# Substitutions in a nanobody against a Magnetospira DUF7660 protein

Target, a DUF7660 domain-containing protein from Magnetospira sp.: MSKMDEEAYFEVLHRLEEKVSSPEDLSEFVAFLEEGYLAGAWEEQDASEYVGGIQGVLNGLEGLCMNYGYEYPEQPSWAWFARILRVAFGHS

Starting binder, a 116-residue nanobody (VHH): QLQLVESGGGLVQAGGSLRLSCTASGSTFSMGWFRQGPGKEREFVAVIHLKEGSIYYVDSVKGRFTISRDNAKNTLYLQMNSLKSEDTAVYYCAAKDLDDLSKRYWGKGTRVTVSS

In silico complex, binder last:
């Protein structure tokens, strides 16, 4: 697959992620995430690989927060749900 | 059910231009173009995210293709300039319905042939 302009895409994706505060916001975010995947923003992967990616993000959540400067989430939030879904695409 | 109708395909010499159109029957979250060349898998070409106004292209068409939209007519355009033989494909309009983001709808496609 040909690659898209990833810099512009990821800037918008990050901005949308920060605004996610409801199931409706998350649904729109996930639609935008899927469009980036189809446009080649991430390596192709199957459902098992993606689910494993989610597990990897959760297992390393403290390290992820340290590396990117996030405060550790003591409680779930819609914005963190979106973030986990995004990071899971990039987790090898 | 969202319906998409493309037009504008044809035969053109290398270096030439074409403009594709796609009209949607309802409100869209995003609209874009994919293409499938002979013996190839369908590939992404360009998309506009209508709520955010963001536009993205595959690298191979950047600077040559321009996506745009007439909101009043619910119509998406793809201006294709400096066409190459590698651009030969069936071009498909695709969209997500604003009211049902779980589904992507496709047009029938419009054929573009670039001769050397």

The site is largely helical. Target Ala31 and Phe32 offer a nonpolar patch among the acidic target residues Glu28, Glu34 and Glu35, with further hydrophobic surface at target Tyr9, Val12, Leu38 and Ala39.

All structures and changes in binding described here are computed, not measured. Numbering is sequential along each chain and follows no antibody scheme, and residues are the binder's unless marked as the target's. Each trial modifies the incumbent, the best design so far.

## Trial 1: p.His49Ala

His49 rests against target Phe32. With alanine in its place, the predicted effect on binding is strongly favorable, and the variant becomes the incumbent.

Ala49 still touches target Phe32, and Leu50 joins it, although Lys51 and Glu52 lose their salt bridges. Removing a bulky, polar ring probably lets this region settle more closely around the phenylalanine.

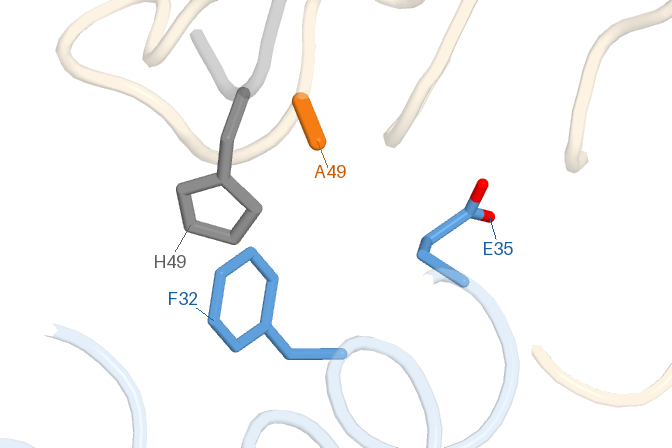
p.His49Ala beside target Phe32 and Glu35, with the old side chain gray, the new one orange and target residues blue. Here and below, any dashes link polar atoms that lie close in one sampled model; the text follows the consensus of the predictions, so the two can differ.

## Trial 2: p.Tyr56Leu

Tyr56 lies against target Met4, Ala8, Tyr9 and Phe32. The leucine variant is predicted to bind about as tightly as the incumbent, which stays.

Leu56 keeps target Tyr9 and otherwise shifts to target Met1 and Ala39, apparently trading one set of nonpolar contacts for a comparable one.

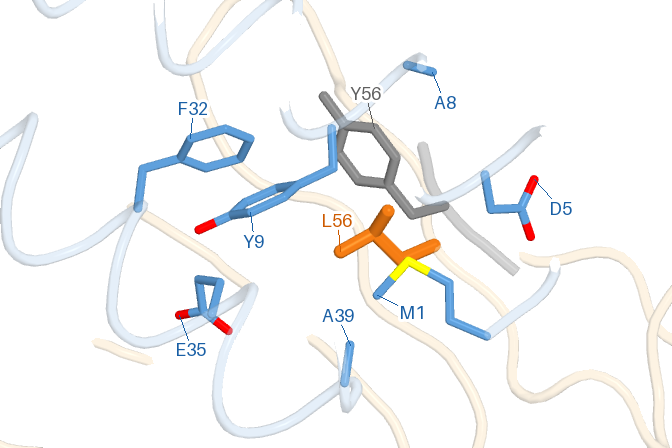
p.Tyr56Leu with target Met1, Tyr9, Phe32 and Ala39.

## Trial 3: p.Leu101Thr

Consider threonine for Leu101, which touches target Ser27, Glu28 and Ala31. Predicted affinity falls sharply, and the substitution is dropped.

The variant has no reliably modelled binding mode. A short, polar side chain may be unable to cover the surface that leucine does.

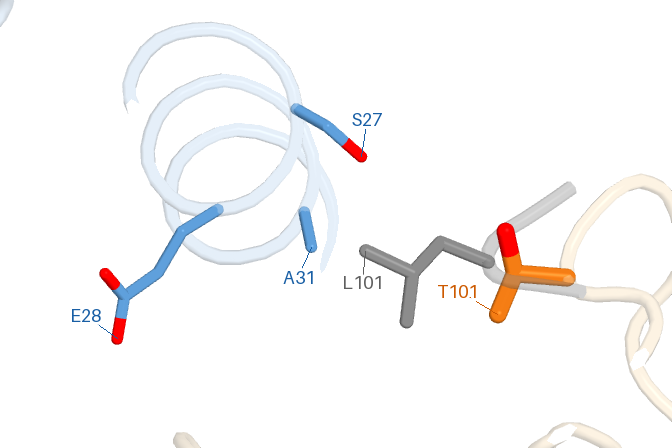
p.Leu101Thr with target Ser27, Glu28 and Ala31.

## Trial 4: p.Ser30Asp + p.Leu101His

Ser30 hydrogen-bonds to target Glu35, while Leu101 meets target Ser27, Glu28 and Ala31. The computed call on this pair is strongly unfavorable, so the incumbent stands.

The binder's placement becomes uncertain. Aspartate could repel target Glu35, but the trial cannot separate that from the loss of leucine.

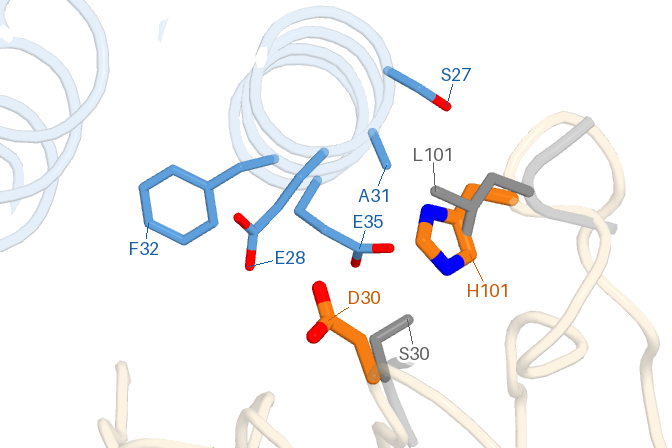
p.Ser30Asp + p.Leu101His overlaid on the incumbent's pose, with target Glu28, Ala31 and Glu35.

## Trial 5: p.Phe29Lys + p.Arg104Ile

Phe29 covers target Glu28, Ala31 and Phe32. Arg104 forms salt bridges with target Glu34 and Glu35 and touches target Leu38. The double variant is predicted to bind far less tightly and is set aside.

No dependable complex emerges. Losing the aromatic ring, the salt bridges or both could be responsible.

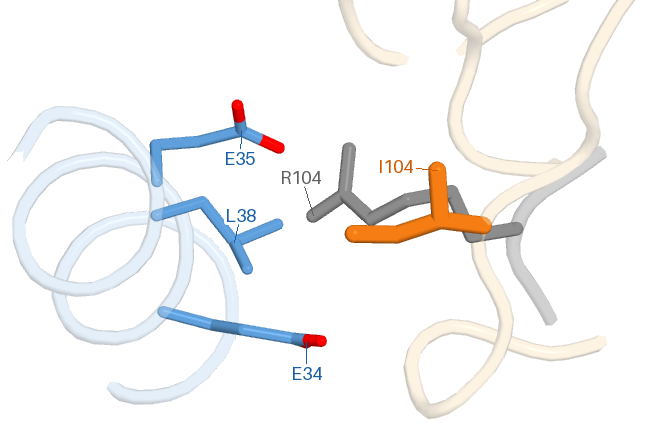
p.Arg104Ile with target Glu34, Glu35 and Leu38.

## Trial 6: p.Ser30Ile + p.Tyr56Leu

Consider replacing both Ser30, the hydrogen-bond partner of target Glu35, and Tyr56, which meets target Met4, Ala8, Tyr9 and Phe32. Expected affinity is much lower, and neither change is kept.

The variant cannot be placed with confidence. Since p.Tyr56Leu alone is neutral, suspicion falls on isoleucine, which adds bulk and removes the hydroxyl, though the combination may also matter.

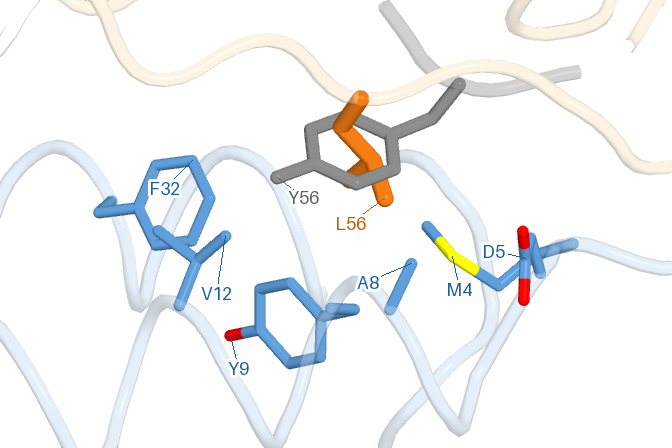
p.Tyr56Leu with target Met4, Ala8, Tyr9 and Phe32.

## Trial 7: p.Phe29His

Phe29 sits on target Glu28, Ala31 and Phe32. For histidine here, the predicted call is neutral, and the incumbent remains.

His29 makes no lasting contact with the target, while Ala49 gains one with target Glu35. The phenyl ring's packing therefore seems dispensable.

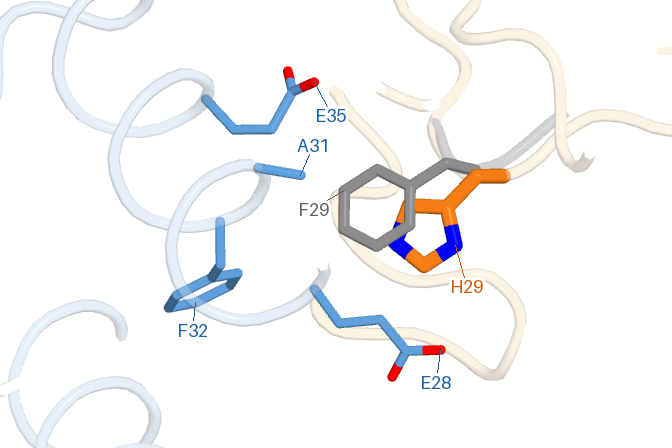
p.Phe29His with target Glu28, Ala31 and Phe32.

## Trial 8: p.Phe29Tyr + p.Ala49Val

Phe29 and Ala49 share target Phe32, and Phe29 also reaches target Glu28 and Ala31. This variant is predicted to bind more tightly and becomes the incumbent.

Tyr29 keeps target Ala31 and hydrogen-bonds to the backbone of target Phe32, a residue Val49 still touches. Lys51 regains its salt bridge to target Glu28, and Glu52 picks up target Leu16 and Phe32. The gain could come from the hydrogen bond, a snugger fit by valine or both.

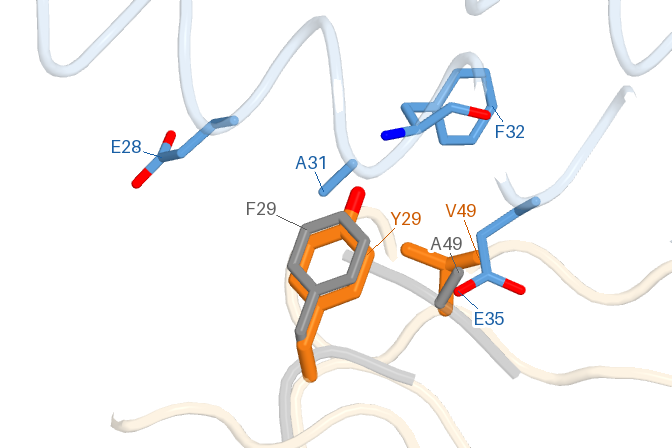
p.Phe29Tyr + p.Ala49Val with target Ala31, Phe32 and Glu35.

## Trial 9: p.Tyr56Trp + p.Lys96Glu

Tyr56 contacts target Met4, Ala8, Tyr9 and Phe32, while Lys96 touches target Ala31 and pairs with target Glu34. Together, the substitutions greatly lower predicted affinity and are discarded.

The modelled arrangement is unreliable. Reversing the charge beside target Glu34 is a plausible cause, but tryptophan's bulk cannot be excluded.

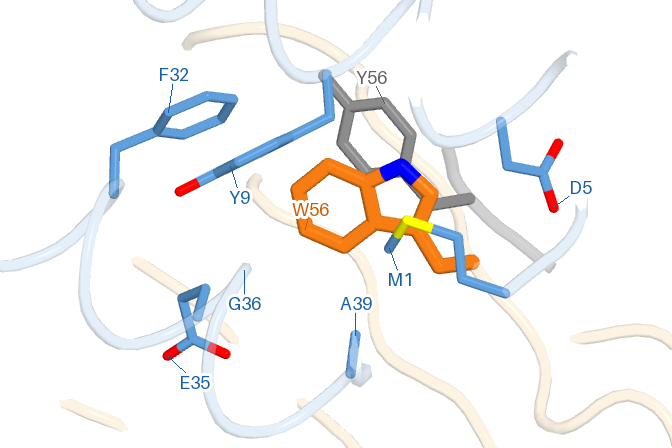
p.Tyr56Trp with target Tyr9, Phe32, Glu35 and Ala39.

## Trial 10: p.Glu52Arg

Glu52 lies along target Val12, Leu16 and Phe32. The computed effect of arginine on binding is unfavorable, so glutamate stays.

Arg52 keeps target Leu16 and forms a salt bridge with target Glu28, but leaves target Val12 and Phe32. Tyr29 also loses its hydrogen bond. The new charge pair apparently does not repay those losses.

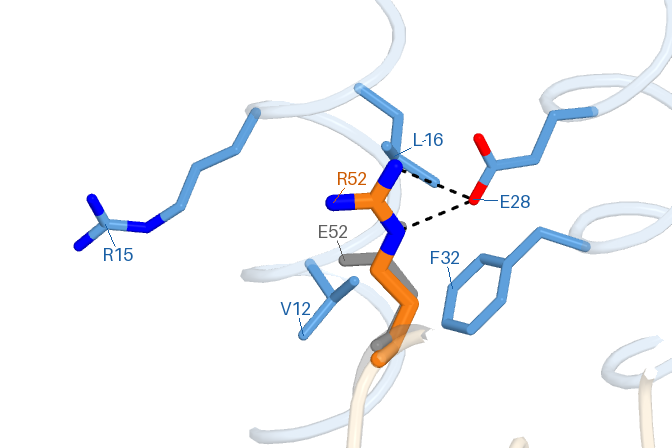
p.Glu52Arg with target Val12, Leu16, Glu28 and Phe32.

## Trial 11: p.Arg104Phe

Arg104 pairs with target Glu34 and Glu35 and leans on target Leu38. The phenylalanine variant is expected to bind far less tightly and is not retained.

There is no trustworthy pose to inspect, but a rigid, uncharged ring is probably a poor partner for these carboxylates.

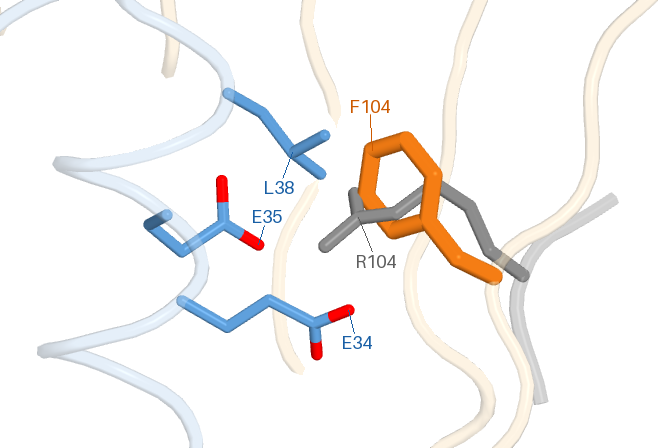
p.Arg104Phe with target Glu34, Glu35 and Leu38.

## Trial 12: p.Tyr29Phe + p.Asp99Ser

Tyr29 touches target Ala31 and hydrogen-bonds to the backbone of target Phe32, whereas Asp99 has no consistent target partner. Predicted affinity is neither clearly raised nor lowered, and the incumbent holds.

Phe29 rests on target Ala31 and Phe32, and Ser99 remains unengaged. The tyrosine's hydrogen bond seems to add little. That hints at valine as the source of the gain in trial 8, although the change at position 99 clouds the comparison.

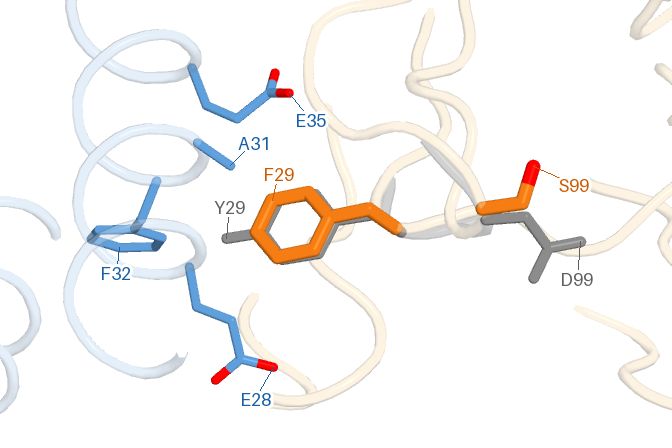
p.Tyr29Phe + p.Asp99Ser with target Ala31, Phe32 and Glu35.

## Trial 13: p.Tyr56Met

Tyr56 still meets target Met4, Ala8, Tyr9 and Phe32. The predicted call on methionine is favorable, making this the incumbent.

Met56 reaches target Met1, Tyr9, Glu35 and Ala39. Phe44 gains target Leu38, Ser54 gains target Phe32, and the Tyr57 backbone hydrogen-bonds to target Asp5, while Asp59 loses a backbone bond to target Lys3. Leucine makes a similar shift without benefit in an earlier background, so methionine's longer, flexible chain may fit this surface better.

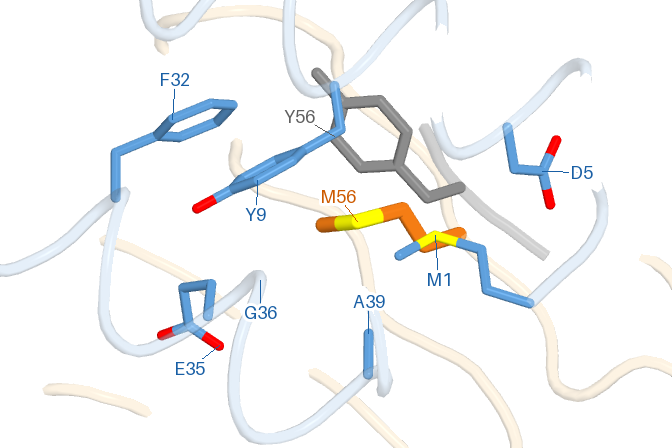
p.Tyr56Met with target Met1, Tyr9, Glu35 and Ala39.

## Trial 14: p.Leu101His

Leu101 now touches target Ala31. The histidine variant is predicted to bind less tightly, so leucine stays.

His101 keeps that contact, but Lys96 loses its own with target Ala31. Taken with the threonine result, this suggests a preference for a nonpolar side chain here.

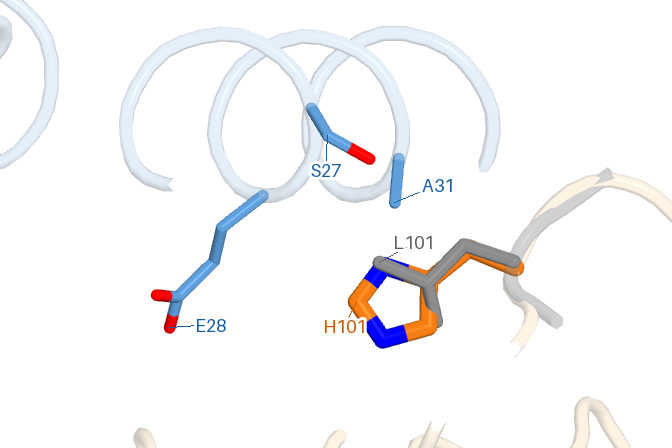
p.Leu101His with target Ser27, Glu28 and Ala31.

## Trial 15: p.Arg104Met

Consider methionine for Arg104, which bridges target Glu34 and Glu35. Modelled affinity is lowered, and the incumbent is unchanged.

Met104 settles against target Leu38, and Lys96 gains a salt bridge to target Glu35. These contacts seem insufficient to replace arginine's charge pairing.

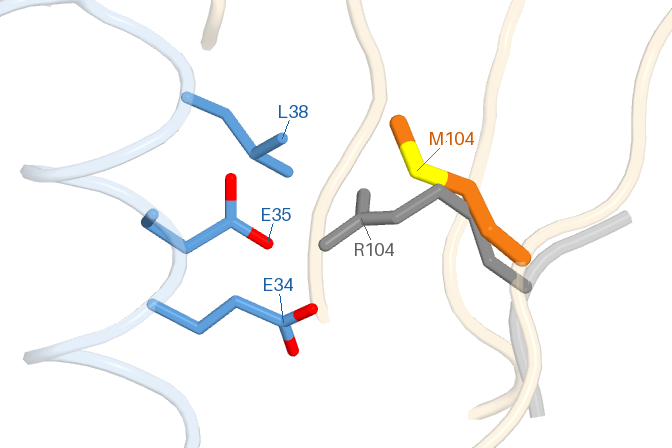
p.Arg104Met with target Glu34, Glu35 and Leu38.

## Trial 16: p.Arg104Tyr

Tyrosine replaces the same arginine, the partner of target Glu34 and Glu35. The computed effect on binding is unfavorable, and arginine is kept.

Tyr104 hydrogen-bonds to target Glu35 and touches target Leu38, while Tyr57 and Lys62 lose hydrogen bonds to the target. A neutral donor appears unable to stand in for a positive charge.

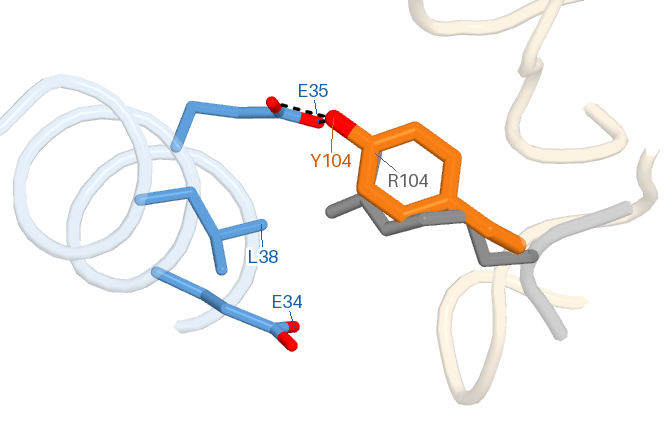
p.Arg104Tyr with target Glu34, Glu35 and Leu38.

## Trial 17: p.Val49Lys

Val49 sits against target Phe32 and Glu35. The lysine variant is predicted to bind far less tightly and is dropped.

No credible docked arrangement results. Despite the nearby glutamate, the space probably suits a compact, nonpolar residue, consistent with the benefit of removing histidine.

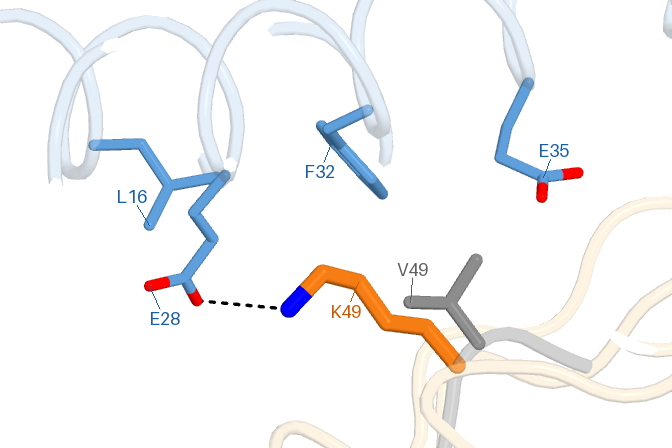
p.Val49Lys with target Leu16, Glu28, Phe32 and Glu35.

## Trial 18: p.Lys51Ser

Consider serine for Lys51, which lies against target Glu28 and forms a salt bridge with it. Predicted affinity is essentially unchanged, and the incumbent stays.

Ser51 only grazes target Glu28. The bridge seems to contribute little, perhaps because water competes well for both charges.

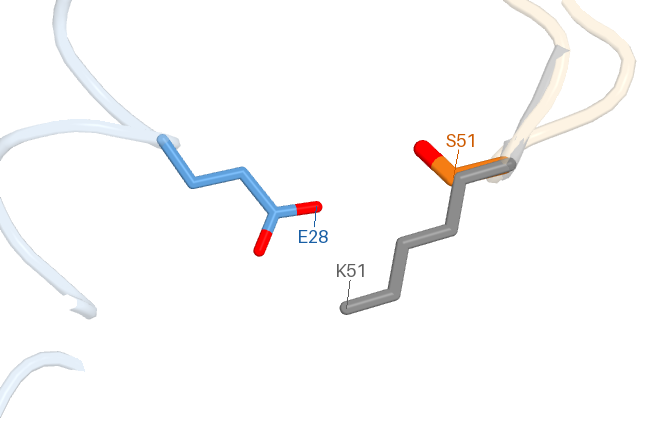
p.Lys51Ser with target Glu28.

## The resulting design: p.Phe29Tyr + p.His49Val + p.Tyr56Met

The best design comes from trial 13 and is predicted to bind far better than the start, with a confidently modelled interface.

Final sequence: QLQLVESGGGLVQAGGSLRLSCTASGSTYSMGWFRQGPGKEREFVAVIVLKEGSIMYVDSVKGRFTISRDNAKNTLYLQMNSLKSEDTAVYYCAAKDLDDLSKRYWGKGTRVTVSS

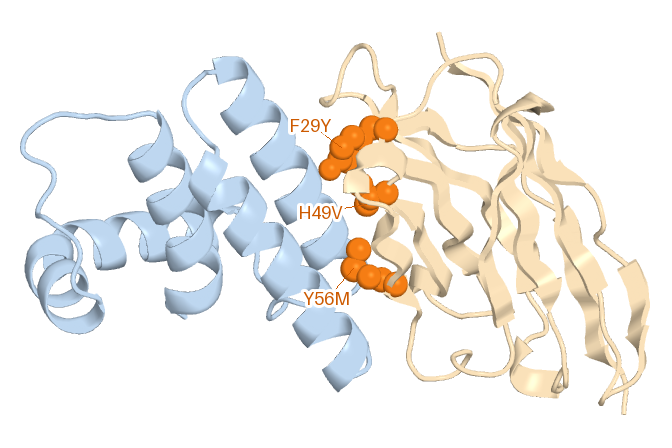
The whole final complex, with the target pale blue, the binder pale orange and side chains that differ from the start as orange spheres.

## What this target wants from a binder

The predictions favor a small nonpolar residue, alanine or valine, at position 49 against target Phe32. They prefer methionine at 56, spanning target Tyr9 and Ala39, and leucine at 101 over target Ala31. At 104, arginine facing target Glu34 and Glu35 outperforms every uncharged replacement tried.

They also support keeping Ser30 as a small hydrogen-bond donor to target Glu35 and Lys96 as a positive partner for target Glu34, although that evidence comes only from paired substitutions. There is more freedom at 29, where phenylalanine, tyrosine and histidine are tolerated, and at 51, where serine serves about as well as lysine.

The changes to avoid, on these predictions, are large polar or charged residues at 49, polar residues at 101 and loss of the charge at 104. An acidic site does not reward positive charge everywhere: arginine at 52 gains a salt bridge, yet gives up packing and lowers predicted affinity.